# Nanobody substitutions against ribosomal protein uL30

The target is large ribosomal subunit protein uL30 from Thermoplasma acidophilum.

Target sequence: MLAVIRIRGRTGIKEDIADTAHLMRLNRINHLVLLNENEVVKGMLQKVKDYVTWGEIDLDTLELLLKNRLLFRGRKHLTEEELKEKTGFTSYRDLAQALIDGKIKPSEIADAVPVIRLNPPKGGYEAIRKSYRSGGSSGYRGSDINQLIRRMIISGVDLNGKREN

Starting nanobody, numbered sequentially along the chain: EVKLVESGGGLVQPGGSLRLSCAASGRIFNINDMGWYRQTPGKQRDLVAGIDRKRITAYGDSVKGRFTISRDNTKNTVYLQMNSLKPEDTAVYYCAASLDEDVPFFYFKYWGQGTQVTVSS

Predicted starting complex, target first:
Amino acid sequence: MLAVIRIRGRTGIKEDIADTAHLMRLNRINHLVLLNENEVVKGMLQKVKDYVTWGEIDLDTLELLLKNRLLFRGRKHLTEEELKEKTGFTSYRDLAQALIDGKIKPSEIADAVPVIRLNPPKGGYEAIRKSYRSGGSSGYRGSDINQLIRRMIISGVDLNGKREN
Amino acid sequence: EVKLVESGGGLVQPGGSLRLSCAASGRIFNINDMGWYRQTPGKQRDLVAGIDRKRITAYGDSVKGRFTISRDNTKNTVYLQMNSLKPEDTAVYYCAASLDEDVPFFYFKYWGQGTQVTVSS
């Protein structure tokens, strides 16, 4: 399972790249989507590679992400008791395990908001206009995505509530 | 509430072409994204191509340049033009649709019954 995070705003973005990011519902900086890997996703990631970072999310990070940041209809965060009632899963770990195992897709989670909003990363991004492979932030980072996500879940500096740019 | 019916499948020789069609009926004012999936026996359905309401498209690398997805909003129909077909393209092809504009492009809820495409070597 891939986690994909929008890291750059829309200033100066080419229309075809903006269209692809919109198809992924990655419209705002620090938004995350969970995607199953396939040939179409790979092509879309290549198209938007300078505006996002992505990698394979592990079970522990996914559990933490869902437990702290997954919202449901009405922007409600559910307790594990409410989660069981809504979805049939007894815990966020069980939900995360089912997602990793491919037993459920993110869109099949009843009333879940599919785009996950994160804090800016504690300690900031490396460099948002340079690729991860070259010491920056954009593009594929493999399992290093988990470290980045964890720095974005915990309460940190809110960039004054601003959305993008 | 939305019904999807595929057509245009069949048997074709390698290098041949087929055009798949999928007609949507029911609550068609709510259709946002449409796509084509394919499935071989014992495997999960794989997304082949998708198109949104504004005709923005995405393709899998194995079909890019050979397949073209298009949409006729007046007929509420999505098409898949398949050229230069290979034995590896043999599968059941499913039309899919989403009504929700807030859901990422890959999360279709409505499915057709499928049409068989067979490329015999």

All structures and binding effects here are computed estimates, untested by experiment.

## F106M

Problem: Can flexible methionine replace Phe106 in CDR3 of the starting nanobody, the first parent?

Solution: The mutant is predicted to bind more weakly. Phe106 lies against the target's Leu35, Val40, Val41 and Met44. Methionine is also hydrophobic, but the mutant has no reliable pose to explain the loss.

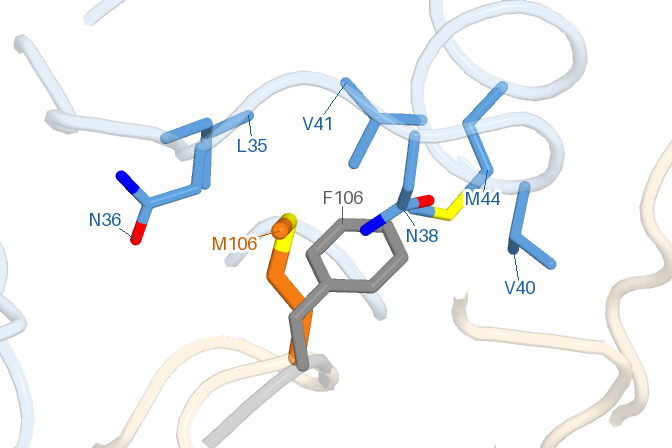
F106M near target Leu35, Val40 and Met44, with the old side chain gray, the new one orange and target residues blue. Throughout, dashed lines are the polar contacts of just the one model drawn; a bond that most other predictions lack is treated as absent in the text.

## D52A and F105L

Problem: What happens when CDR2's Asp52 becomes alanine and CDR3's Phe105 becomes leucine?

Solution: The calculation disfavors the pair. Both original residues touch target Leu23, and Phe105 also reaches target Met44. The new pose is uncertain, and neither substitution can be blamed alone.

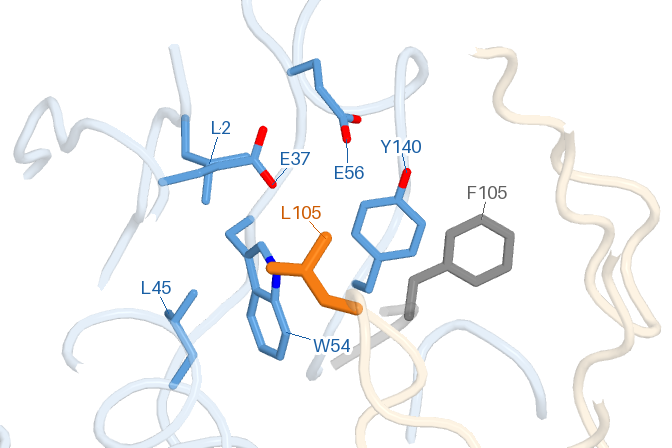
F105L, with the parent overlaid on the mutant's pose, near target Leu45, Trp54 and Tyr140.

## F106L

Problem: Does leucine suit the binder's position 106?

Solution: It comes out behind in the prediction. Its contacts are unresolved, but hydrophobicity alone seems insufficient beside target Leu35 and Val40.

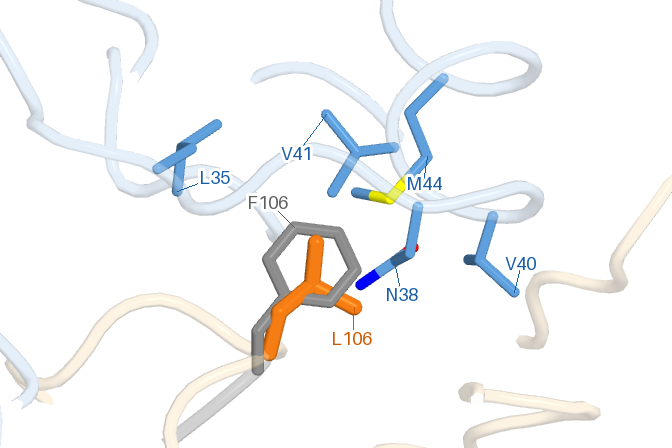
F106L beside target Leu35, Val40 and Met44.

## V103P

Problem: How does CDR3 respond to proline in place of Val103?

Solution: Weaker binding is predicted. The Val103 backbone hydrogen-bonds to target Arg25. Proline restricts backbone geometry and might disturb that bond, though the model is too uncertain to show it.

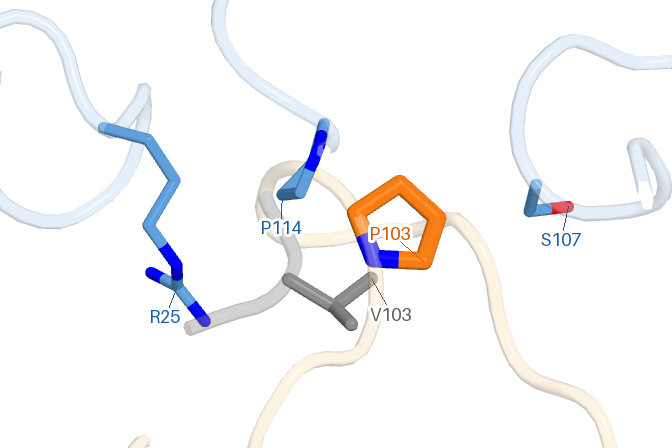
V103P near target Arg25, Ser107 and Pro114.

## P104I

Problem: What if CDR3's Pro104 becomes isoleucine?

Solution: The prediction is about level, so proline stays. Isoleucine keeps the contacts with target Arg25, Val33 and Pro114 and adds Met24. However, the binder's Glu101 and Phe105 lose their backbone hydrogen bonds to the target, which may offset the extra packing.

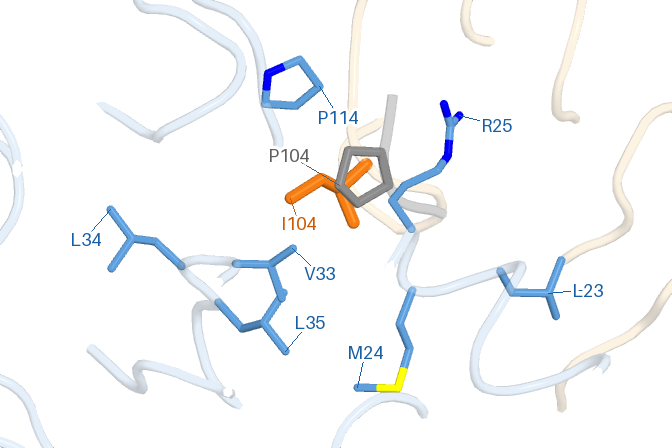
P104I among target Met24, Arg25, Val33 and Pro114.

## D52T

Problem: How does uncharged threonine compare with Asp52 in CDR2?

Solution: Threonine is disfavored by the calculation. Asp52 rests against target Leu23, so removing a charge there might seem helpful. Without a dependable pose, the loss remains unexplained.

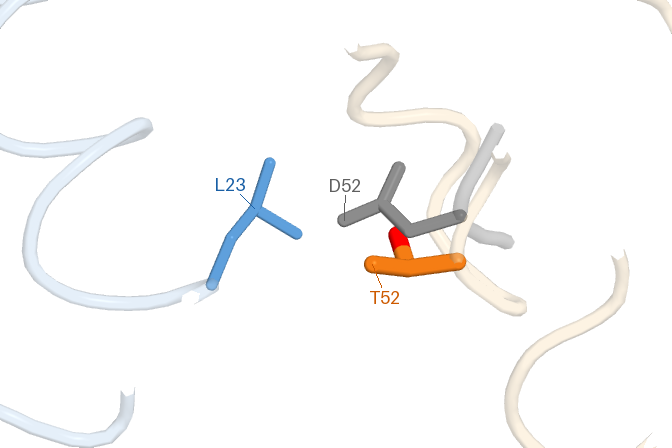
D52T beside target Leu23.

## N32W

Problem: What does tryptophan do in place of CDR1's Asn32?

Solution: The mutant falls behind in the prediction. Asn32 only grazes target Arg25. The large ring may be hard to accommodate, but its placement is uncertain.

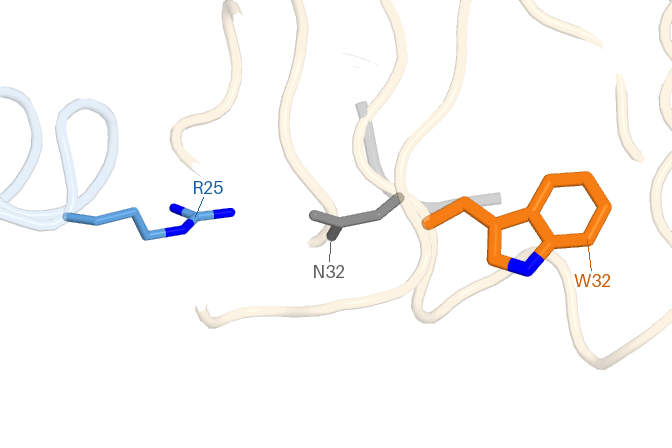
N32W near target Arg25.

## I56L

Problem: Does exchanging CDR2's Ile56 for its isomer leucine matter?

Solution: Predicted binding hardly changes, and the parent is kept. Ile56 sits against target Asp19 and Leu23. Leucine could plausibly do likewise, although its contacts cannot be established.

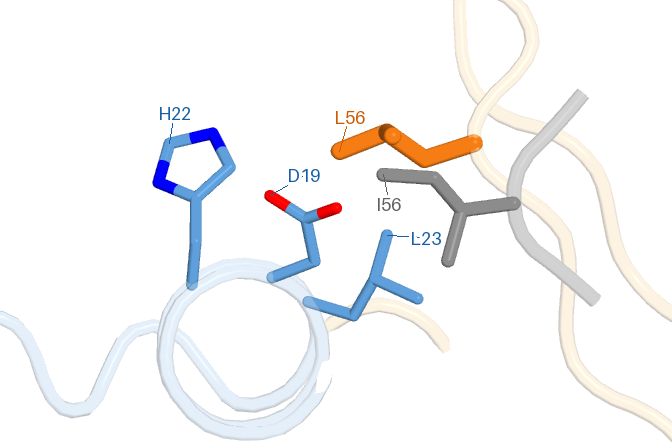
I56L near target Asp19, His22 and Leu23.

## D102W

Problem: What follows from replacing CDR3's Asp102 with tryptophan?

Solution: This mutant is predicted to bind more weakly. Asp102 only brushes target Arg25 and Pro114, and no trustworthy pose shows what the added bulk does there.

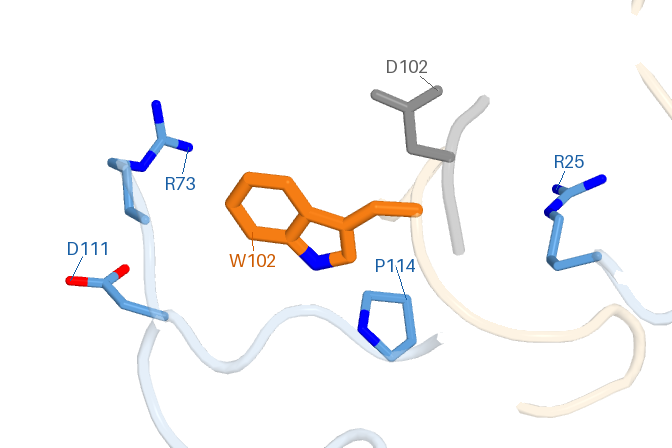
D102W near target Arg25, Arg73, Asp111 and Pro114.

## A58M and V103Y

Problem: How do methionine at CDR2's position 58 and tyrosine at CDR3's position 103 fare together?

Solution: They come out behind in the prediction. Ala58 touches target Met44, while the Val103 backbone bonds to target Arg25. Either larger residue could cause crowding, but the uncertain model cannot separate them.

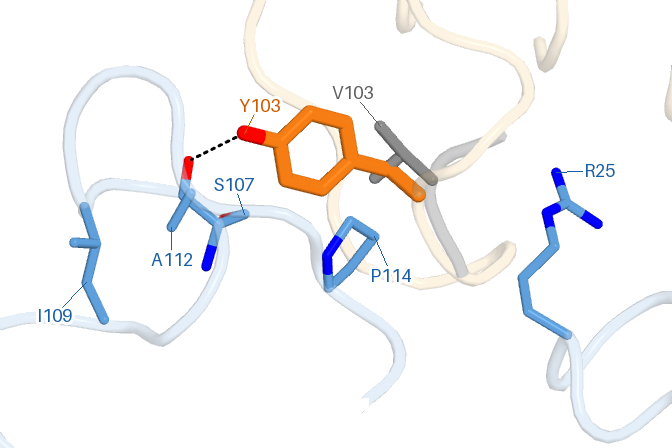
V103Y in the double mutant, near target Arg25, Ser107 and Pro114.

## F105Y

Problem: What is the effect of adding a hydroxyl to CDR3's Phe105?

Solution: The calculation disfavors tyrosine. Phe105 nestles against target Leu23 and Met44, nonpolar neighbors that may suit a hydroxyl poorly. No reliable structure confirms this reading.

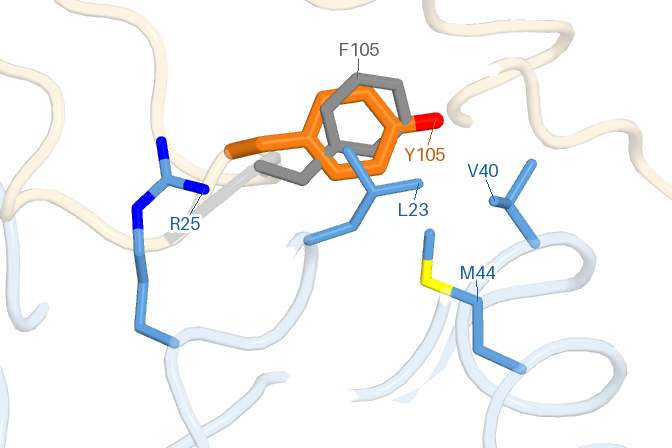
F105Y beside target Leu23, Val40 and Met44.

## V103Y

Problem: What does tyrosine at binder position 103 do alone?

Solution: It roughly ties with the parent in the prediction and is not retained. Whether the backbone bond to target Arg25 survives is unclear. The tie suggests that A58M, alone or in combination, caused the earlier pair's loss.

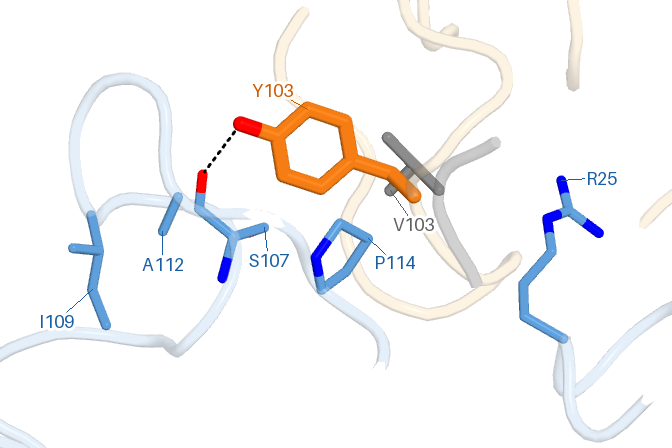
V103Y near target Arg25, Ile109, Ala112 and Pro114.

## V103A

Problem: What if the binder's Val103 shrinks to alanine?

Solution: The mutant comes out ahead in the prediction and becomes the parent. Ala103 keeps the backbone bond to target Arg25, and both it and the binder's Tyr107 now pack against target Pro114. Losing valine's branches may let the loop settle closer.

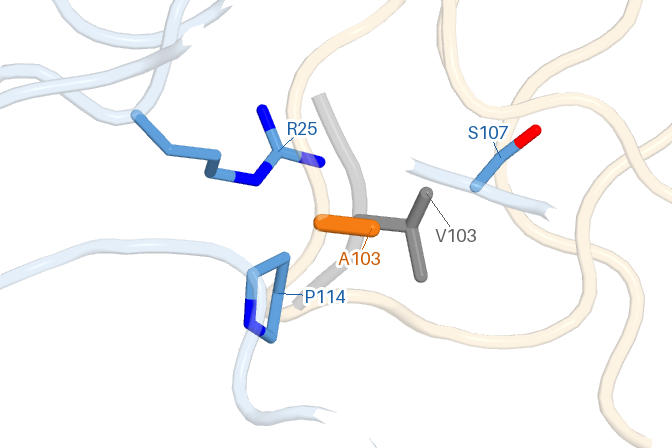
V103A near target Arg25, Ser107 and Pro114.

## F106G

Problem: With Ala103 in place, what happens when the binder's Phe106 becomes glycine?

Solution: Much tighter binding is predicted, and the substitution is carried forward. Gly106 makes no lasting target contact, giving up Leu35, Val40, Val41 and Met44, while the binder's Phe105 now reaches Val40. Since methionine and leucine were disfavored here, the gain may reflect the space or backbone freedom that glycine provides.

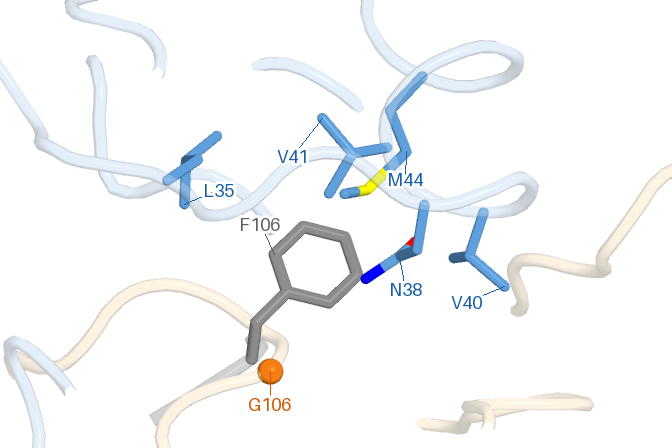
F106G beside target Leu35, Val40, Val41 and Met44.

## D102Y

Problem: How does this parent take tyrosine in place of Asp102?

Solution: The calculation has no clear preference, so aspartate stays. Either residue merely skims target Arg25, Pro114 and Val115. Elsewhere, binder Tyr107 gains packing with target Leu34 as binder Pro104 loses it with Arg25, perhaps an even trade.

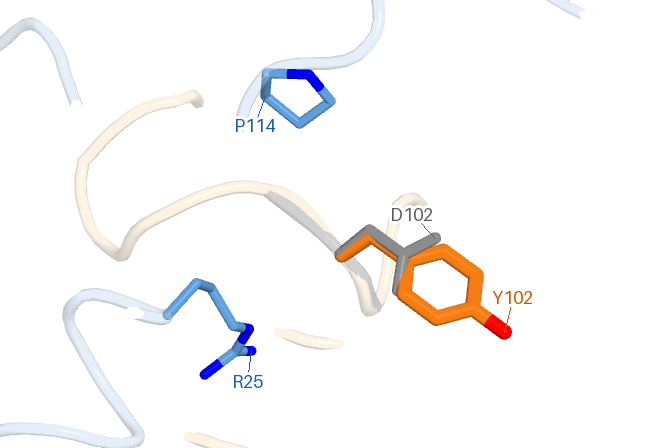
D102Y near target Arg25 and Pro114.

## D33N and F105L

Problem: What results from changing CDR1's Asp33 to asparagine and CDR3's Phe105 to leucine?

Solution: The pair is favored by the calculation and gives the new parent. Asp33's salt bridge with target Arg25 fades to a glancing contact. Leu105 keeps the packing and backbone hydrogen bond with target Leu23 but leaves Val40 and Met44. The binder's Asp102 replaces Ala103 against target Pro114. These changes, mostly losses, do not explain the gain, and neither substitution can take sole credit.

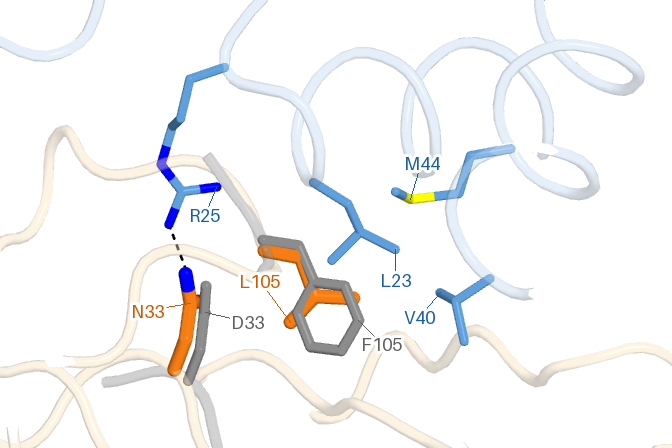
D33N and F105L near target Leu23, Arg25, Val40 and Met44.

## D102A and A103W

Problem: How does CDR3 fare with alanine at 102 and tryptophan at 103?

Solution: The mutant is predicted to bind more weakly. Both new residues hydrogen-bond to target Arg25 through their backbones, and Trp103 covers target Pro106, Ser107, Ala112 and Pro114. Yet the binder's framework residues Asp61 and Ser62 lose their backbone bonds to target Glu39, whose negative charge now lies near Asp61's. The local gains may come at the cost of shifting the whole nanobody.

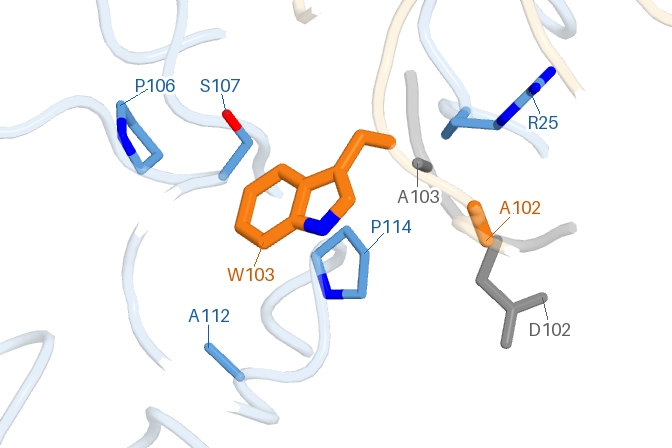
D102A and A103W near target Arg25, Pro106, Ser107 and Pro114.

## T57S

Problem: Does removing a methyl group from CDR2's Thr57 make a difference?

Solution: Predicted binding is essentially unchanged, and threonine remains. Both residues have only marginal contact with target Leu23, so the methyl probably contributes little.

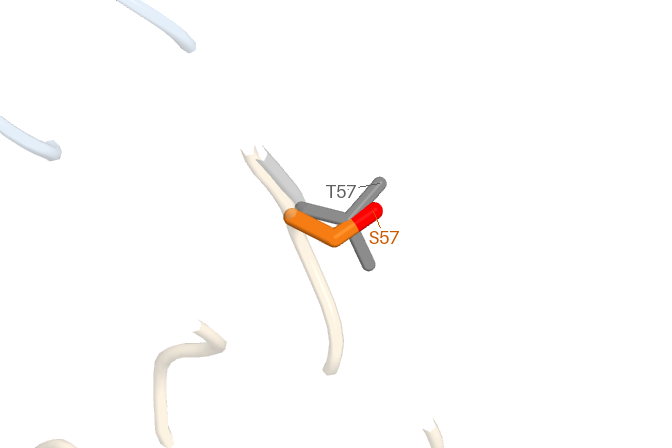
Close-up of T57S in the binder.

## The final design and the target's preferences

The best design carries D33N, V103A, F105L and F106G. It comes out far ahead of the start in the prediction, with a confidently modeled interface.

Final sequence: EVKLVESGGGLVQPGGSLRLSCAASGRIFNINNMGWYRQTPGKQRDLVAGIDRKRITAYGDSVKGRFTISRDNTKNTVYLQMNSLKPEDTAVYYCAASLDEDAPLGYFKYWGQGTQVTVSS

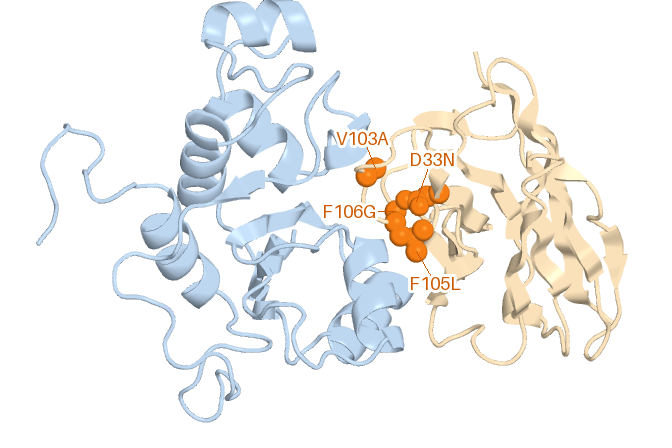
The final complex, with the target pale blue, the binder pale orange and side chains that differ from the start as orange spheres.

The predictions favor an interface led by CDR3. The backbones of binder Glu101 and Ala103 bond to target Arg25, and that of binder Leu105 to target Leu23. The binder's nonpolar Pro104 fits against target Met24, Arg25, Val33 and Pro114, while its aromatic Tyr107 spans target Leu34, Leu35, Pro106, Ser107 and Pro114. In support, CDR2's Asp52 and Ile56 meet target Leu23, and its small Ala58 meets target Met44. Framework Leu47 covers target Val40, and framework Asp61 and Ser62 hydrogen-bond to target Glu39.

Within CDR3, the calculation prefers alanine at 103, a nonpolar residue at 105 and, above all, glycine at 106. Leu105 is favored together with neutral Asn33, so the salt bridge to target Arg25 appears dispensable.

It disfavors methionine or leucine at binder position 106, proline at 103, tyrosine at 105, tryptophan at 32 or 102, threonine at 52 and probably methionine at 58. Overall, the predictions favor a compact loop that preserves the interface's backbone hydrogen bonds over one that adds bulk to reach more of the target.